Scientist: The target is the bacterial enzyme 2,3,4,5-tetrahydropyridine-2,6-dicarboxylate N-acetyltransferase.

Target sequence: MGIYQFEGKKPTIGKGTYVHPDATIIGDVTIGEGCYIAAGACLRGDWGAIEVGAGSNIQENAVVHVFPEKKATLGQRSHIGHGSILHTPTLGEHVYVGMGTIIMDYAEIGEGCCIGAGALILEKMIIPPFKLVVGAPAKVVADINEAKRKALDGATAYYQALPPRCHQGMIQVTLEECMAE

Starting binder: SNPASTPAEQEEIKELVEDIMFLLVLFTEQEGSPRAPDVMEANRRLEEIQRTQDLRQARELLAELESKVQF

In silico complex, binder last:
Amino acid sequence: MGIYQFEGKKPTIGKGTYVHPDATIIGDVTIGEGCYIAAGACLRGDWGAIEVGAGSNIQENAVVHVFPEKKATLGQRSHIGHGSILHTPTLGEHVYVGMGTIIMDYAEIGEGCCIGAGALILEKMIIPPFKLVVGAPAKVVADINEAKRKALDGATAYYQALPPRCHQGMIQVTLEECMAE
Amino acid sequence: SNPASTPAEQEEIKELVEDIMFLLVLFTEQEGSPRAPDVMEANRRLEEIQRTQDLRQARELLAELESKVQF
């Protein structure tokens, strides 16, 4: 897997961002500074554009795609959990997307929301800022107060610390090198 | 009994349940932490609390979960 130009458009990747060799980034994708793009993540900017704000993480096997001639927007410090699927989303700043969540076309998720694992955010759903959202189909079940925001900041900070560690310490080895003697 | 609880107590248990839900979402995303709670068991306890409206059990579960927060 790798980074691809598509129809004359190359991804733009901000300084300090770590892109795992097994990630796939295609075409019209703009990624801000200091992001973590994990193994198996797929950002496909072929039909439309994808923008990922600085300090974001796109975890293992997460997929972002976009409806033709539209734009998928992930605000700064987006936290995109393992195996989630985002199709033409608009995310405000620091939206926490739990693993396995599905976000359908034109859903708008306000700043500071926390989405529980396995949620299904239906097409055109609009979620105000600072809400806890769970379920399939998703429902707003609580507010995210200052204490909860601080806990989410801490969780995202772990991923924000990864890029320099990965640049320095991510080393490919062979199976043979790892086998016990 | 919990069905006859005052309006203030009903509001308190609603808030406790919301806080418990948030922490369980957070801990589900942190699977593998050595200090993480047993999320499946905590969810079972939360479901029972919602059914019984047992304020003491809600306070106890929240306190246990809060003690395990690492951030």

The structures and the effects of all mutations are computed predictions, not measurements.

How does a binder mutant with F22E, E29D and F71L fare?

Colleague: It ranks far worse than the start, with no reliable placement on the target. In the starting binder, F22 on helix 1 rests among the target's L132, I144, K148, A151 and L152. E29 hydrogen-bonds to the target's M99 backbone, and the terminal F71 lies against its G154, A155 and Y158. A charge in the largely nonpolar site around F22 is probably costly, but all three changes could contribute.

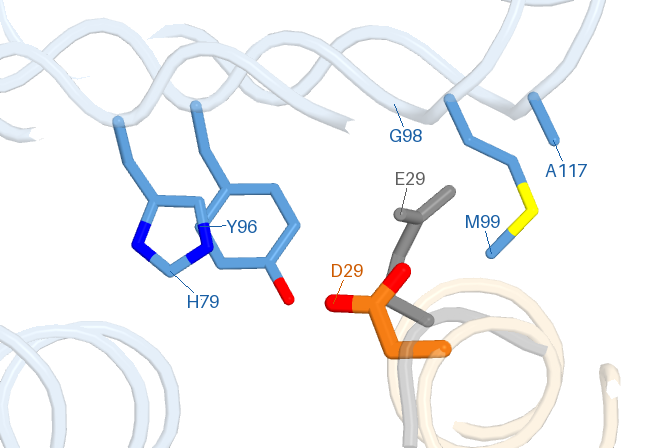
E29D laid onto the earlier design's pose near target Y96, G98 and M99, with the old side chain gray, the new one orange and target residues blue. Each close-up shows one of several predicted models, with close polar atoms joined by dashes; only those that persist from model to model count as bonds in the text.

Scientist: Back on the starting binder, what about E18F, V25A and E29L?

Colleague: They are predicted to be very harmful, and the pose becomes uncertain. Originally E18 touches the target's A142, and V25 its G116. Alanine may leave a gap over that glycine, and leucine's side chain cannot make E29's hydrogen bond.

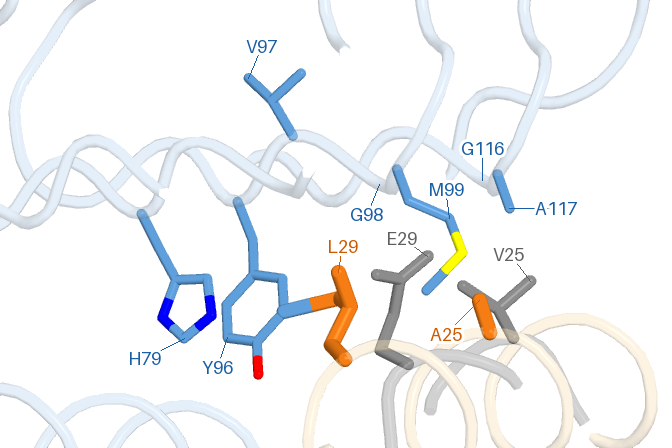
E29L and V25A, with target Y96, G98, M99 and G116.

Scientist: And D38E, in helix 2, with Q53R, in a loop?

Colleague: That mutant ranks far better and becomes the best design so far. Neither position touches the target steadily, before or after, although the binder's F22 and V25 both gain contact with the target's C114. Helix 1 may be settling more snugly, but the contacts don't show how either mutation would cause that.

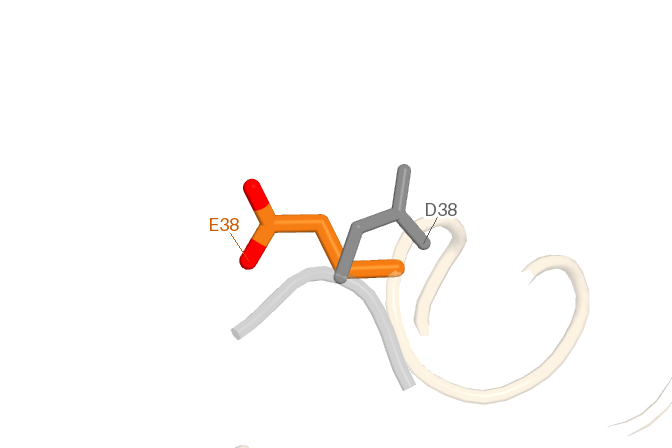
D38E, with no target residue close enough to draw.

Scientist: Suppose we add A4D and E29D to that design.

Colleague: The pair is expected to reduce affinity, so it is dropped. Position 4 stays clear of the target. D29 still touches the target's M99 and hydrogen-bonds to its Y96, but loses the G98 contact and the bond to the M99 backbone. Aspartate is one carbon shorter than glutamate, so reach is a plausible explanation, though A4D may contribute.

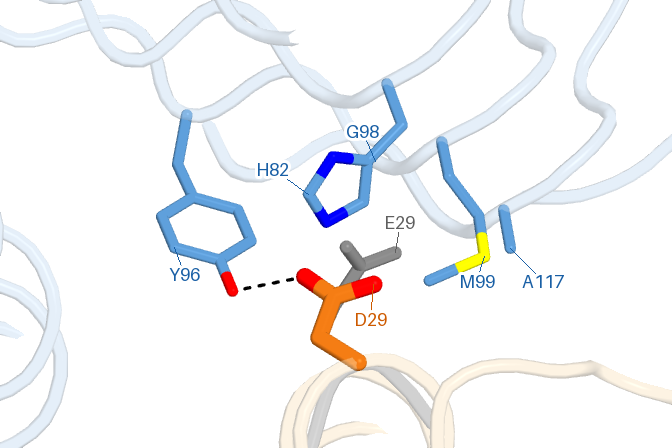
E29D, with target Y96, G98 and M99.

Scientist: What happens with V25T and L26Y?

Colleague: They are predicted to diminish binding sharply, leaving no dependable pose. In the best design so far, V25 sits on the target's C114 and G116, and L26 leans on its Y96. Threonine keeps valine's shape but brings a hydroxyl that may lack a partner, while tyrosine may be too bulky beside Y96.

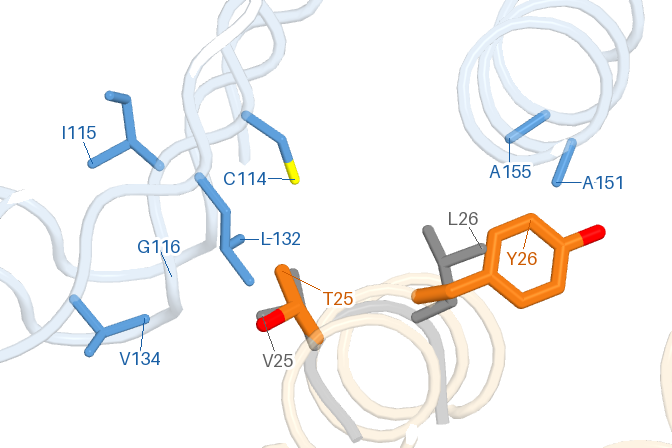
V25T and L26Y, with target C114, G116, L132 and A155.

Scientist: How about D19E, E29K and G32L?

Colleague: This mutant ranks much worse, and its position on the target is unresolved. D19 normally forms a salt bridge with the target's K148, and G32 only grazes its M99. Glutamate preserves the charge at 19, so I suspect the others more: lysine cannot accept a hydrogen bond as E29 can, and leucine restricts a loop where glycine allows flexibility.

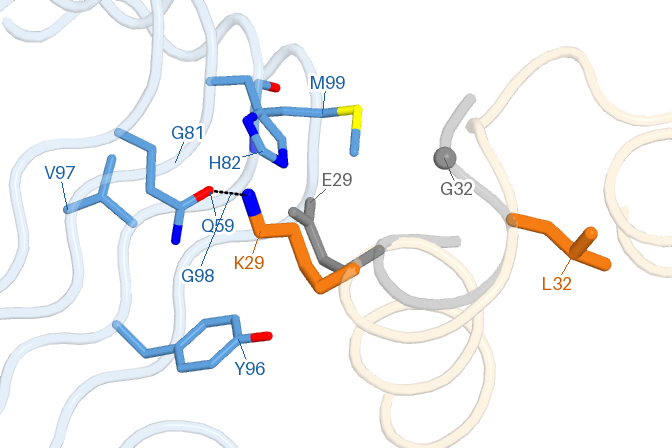
E29K and G32L, with target H82, Y96, G98 and M99.

Scientist: What do V25H and F71Q do?

Colleague: A large drop in affinity is expected, with no trustworthy complex to inspect. Histidine brings a polar ring to valine's close fit against the target's C114 and G116. Glutamine removes the aromatic ring that lies on the target's A155 and Y158. Either could weaken nonpolar packing.

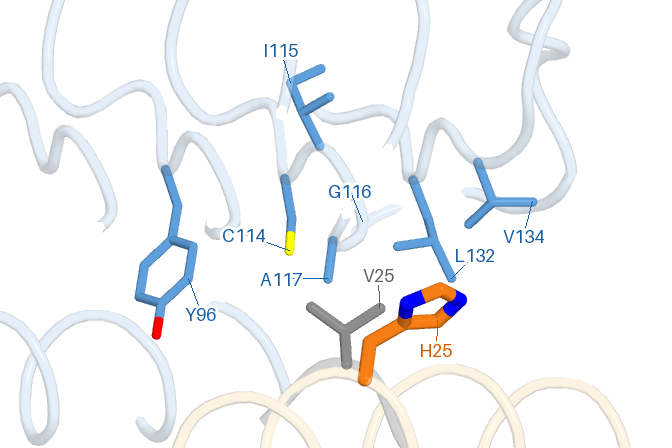
V25H, with target Y96, C114, G116 and L132.

Scientist: And P3V and R35Q in the loops, with Q57L in helix 3?

Colleague: They are predicted to be helpful, and this mutant is now the best design so far, with D38E and Q53R retained. None of the three positions has a steady target contact in either version, so the contacts leave the gain unexplained.

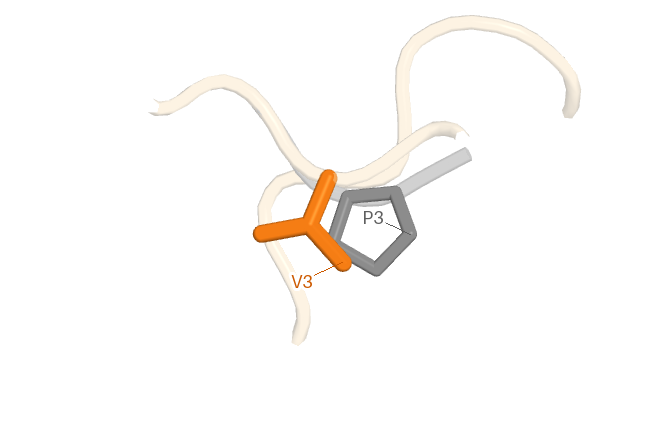
P3V, with no target residue near enough to show.

Scientist: From there, what about D19Q, F22L and V25L?

Colleague: The ranking falls steeply, and no clear pose emerges. Glutamine gives up the charge that pairs with the target's K148. Leucine is smaller and less flat than F22, yet larger than V25, and both of those residues meet the target's C114. Staying hydrophobic may not be enough if the shape changes.

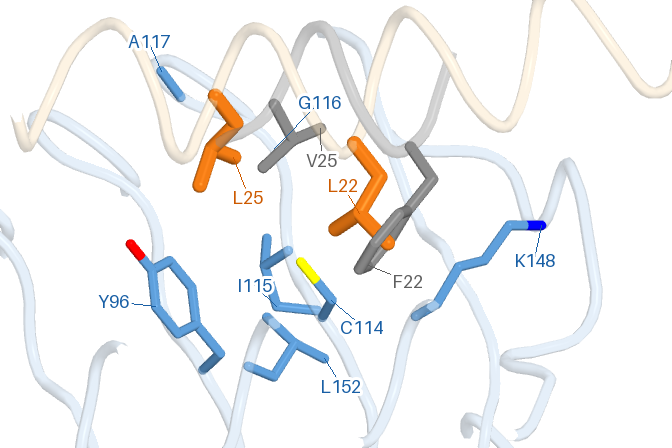
F22L and V25L, with target C114, G116, K148 and L152.

Scientist: How do E18H and F22K compare with the best design so far?

Colleague: They rank far below it, without a settled pose. E18H alters the contact with the target's A142, but F22K looks more disruptive. It would replace a ring nestled against the target's L132, I144 and L152 with a positive charge, close to the already positive K148.

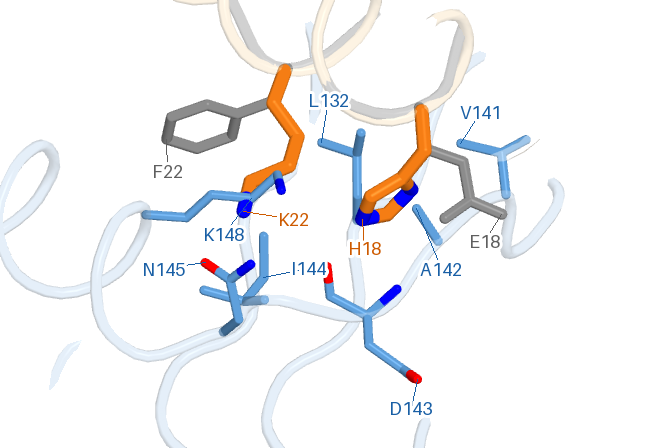
F22K and E18H laid onto the earlier design's pose, with target L132, A142, I144 and K148.

Scientist: What about E18M, F22I and E29I?

Colleague: These are predicted to diminish binding greatly, and the binder cannot be placed reliably. Isoleucine branches near the backbone, so it probably cannot span the target surface that F22 covers. At 29 it offers no side-chain partner for the target's M99 backbone. Methionine's effect beside A142 can't be separated out.

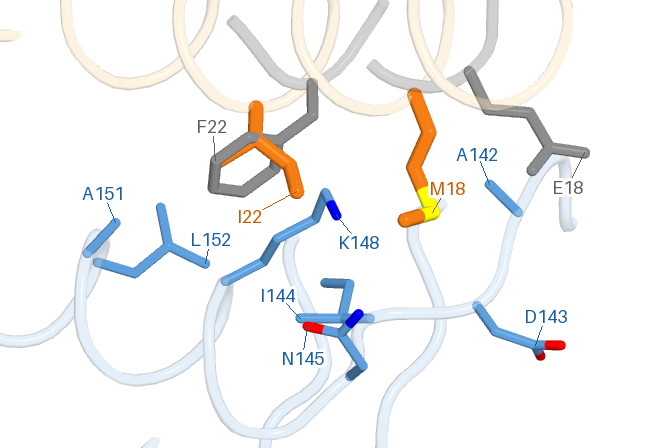
F22I and E18M, with target A142, I144, K148 and L152.

Scientist: And F22R, L26V and E29D?

Colleague: That combination is predicted to be severely harmful, with the pose left in doubt. Arginine has a flat end, but its charge seems ill suited to F22's site beside the target's K148. The other mutations shorten both side chains that rest against the target's Y96.

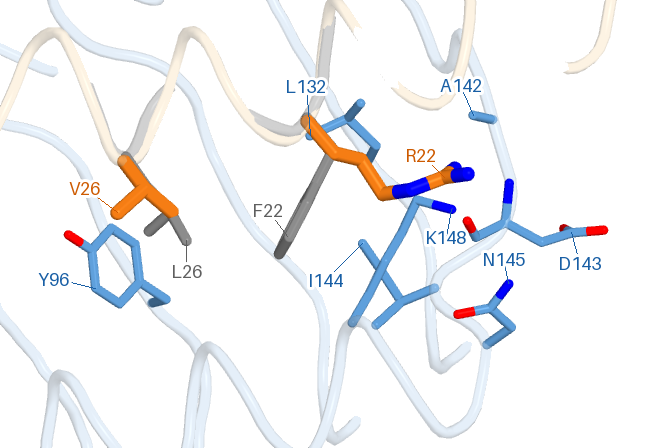
F22R and L26V laid onto the earlier design's pose, with target Y96, L132, I144 and K148.

Scientist: What comes of E9G, in helix 1, with E38R?

Colleague: The pair is predicted to be harmless, ranking about level, and the best design so far stays unchanged. Neither position makes steady contact before or after. A negative charge at 38 therefore seems dispensable, unless the two mutations offset each other.

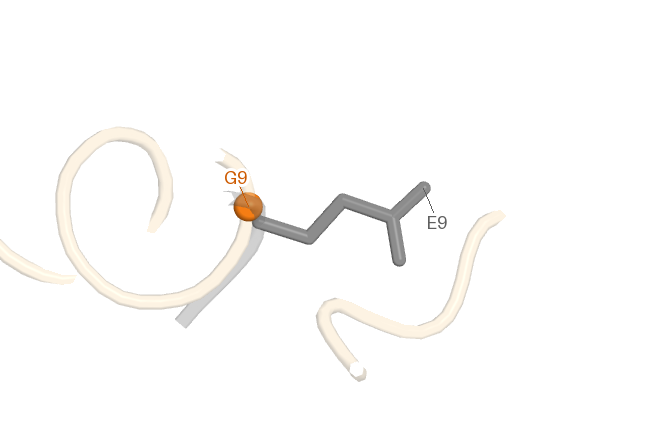
E9G, with no target residue within drawing range.

Scientist: How does E18D with F22W and L26A fare?

Colleague: It ranks far worse and yields no convincing pose. Tryptophan keeps an aromatic ring but may be too large for the space between the target's L132 and L152. Aspartate and alanine also shorten the side chains reaching its A142 and Y96, so this is no clean test of ring size.

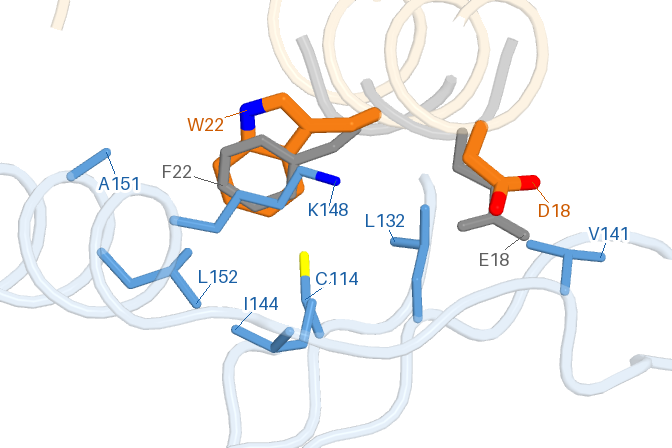
F22W and E18D, with target L132, V141, I144 and L152.

Scientist: What about E18H, D19Q and S33Q?

Colleague: They are expected to reduce affinity substantially. H18 keeps the contact with the target's A142, and adds packing and a backbone hydrogen bond at its V141. Q19 turns the K148 salt bridge into a hydrogen bond, while Q33, like serine, only brushes the target's M99.

Elsewhere, the binder's V25 reaches the target's Y96, and P34 its M99. E29 bonds to the target's H79 but loses G98 and the M99 backbone bond. The new contacts apparently don't make up for what is lost at 19 and 29.

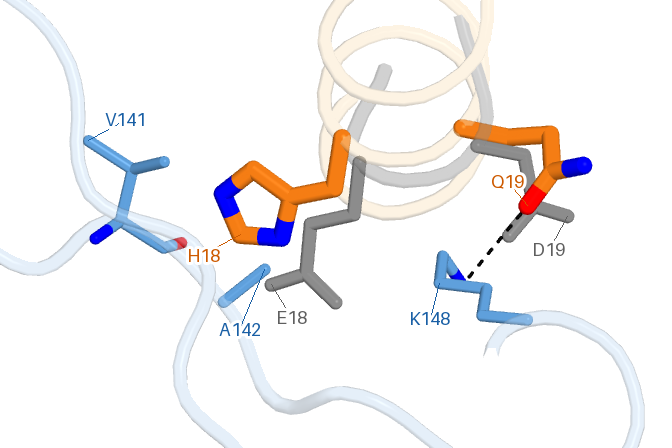
E18H and D19Q, with target V141, A142 and K148.

Scientist: And E18M, F22L and S33T?

Colleague: This mutant ranks much lower, with no reliable pose. S33 hardly meets the target's M99, and E18 has only a modest contact with its A142. Losing F22's broad ring is the likeliest cause, consistent with the earlier F22L mutant, though neither isolates it.

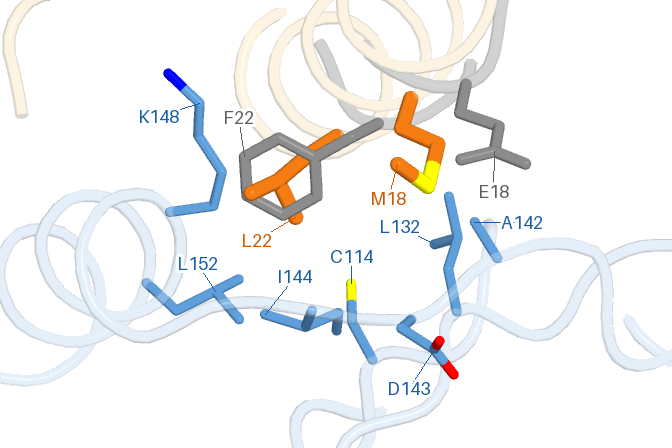
F22L and E18M, with target C114, L132, A142 and L152.

Scientist: What do V25I and L26F give?

Colleague: A large predicted loss of binding. I25 keeps the target's C114 and G116 and adds Y96, while F26 leaves Y96 for the target's L152 and A155. The unchanged E29 loses its contacts with Y96 and G98 and its bond to the M99 backbone. The extra bulk may push that end of helix 1 out of place.

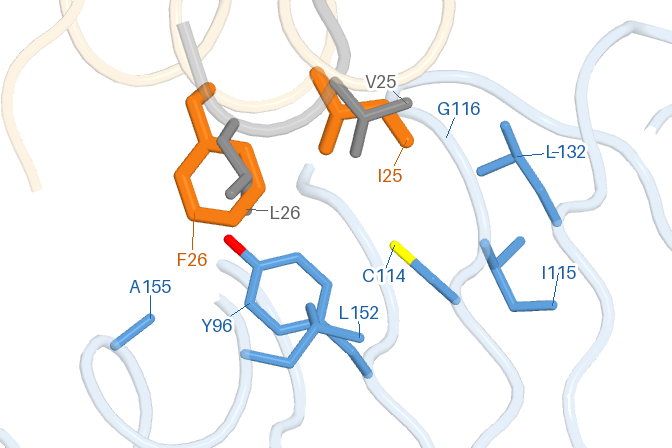
V25I and L26F, with target Y96, C114, G116, L152 and A155.

Scientist: How about F22Q, E29N and F71E?

Colleague: They are predicted to be highly harmful, and the pose is again uncertain. Polar side chains replace F22's ring and that of F71, which lies on the target's A151, A155 and Y158. Asparagine can hydrogen-bond but, like aspartate, may be too short to reach the M99 backbone.

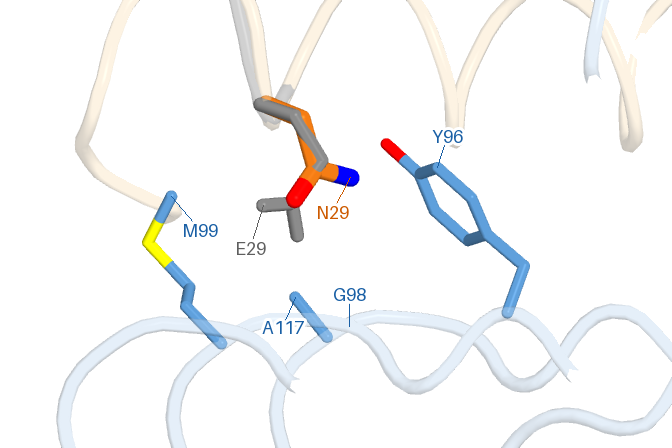
E29N laid onto the earlier design's pose, with target Y96, G98 and M99.

Scientist: Which design is best overall?

Colleague: The one carrying P3V, R35Q, D38E, Q53R and Q57L. It ranks far better than the start and has a confidently predicted interface.

Its sequence is: SNVASTPAEQEEIKELVEDIMFLLVLFTEQEGSPQAPEVMEANRRLEEIQRTRDLRLARELLAELESKVQF

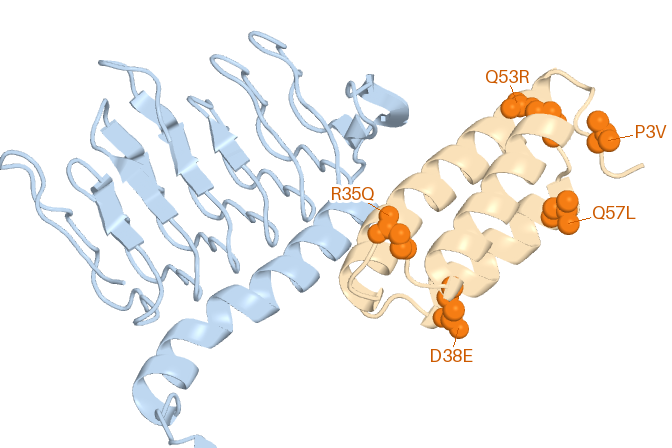
The final complex, with the target pale blue, the binder pale orange and side chains that differ from the start as orange spheres.

Scientist: So what does this target want from a binder?

Colleague: The predictions favor keeping the contact face of helix 1 intact. That means phenylalanine at 22, in the largely nonpolar site around the target's C114, L132, I144 and L152. They favor a compact valine at 25 over C114 and G116, leucine at 26 against Y96, and a glutamate at 29 long enough to reach the M99 backbone. Aspartate at 19 pairs with the target's K148, and an aromatic residue at 71 covers its A151, A155 and Y158. The binder's E18 and M21 add contacts with the target's A142 and V141, though M21 is never varied.

The predictions argue against charge or reshaping at 22, extra bulk at 25 and 26, and shorter or nonpolar side chains at 29. Mutations always come in groups here, so each preference is an inference. The predicted gains all come from positions without steady target contacts, which makes those the more promising places to vary.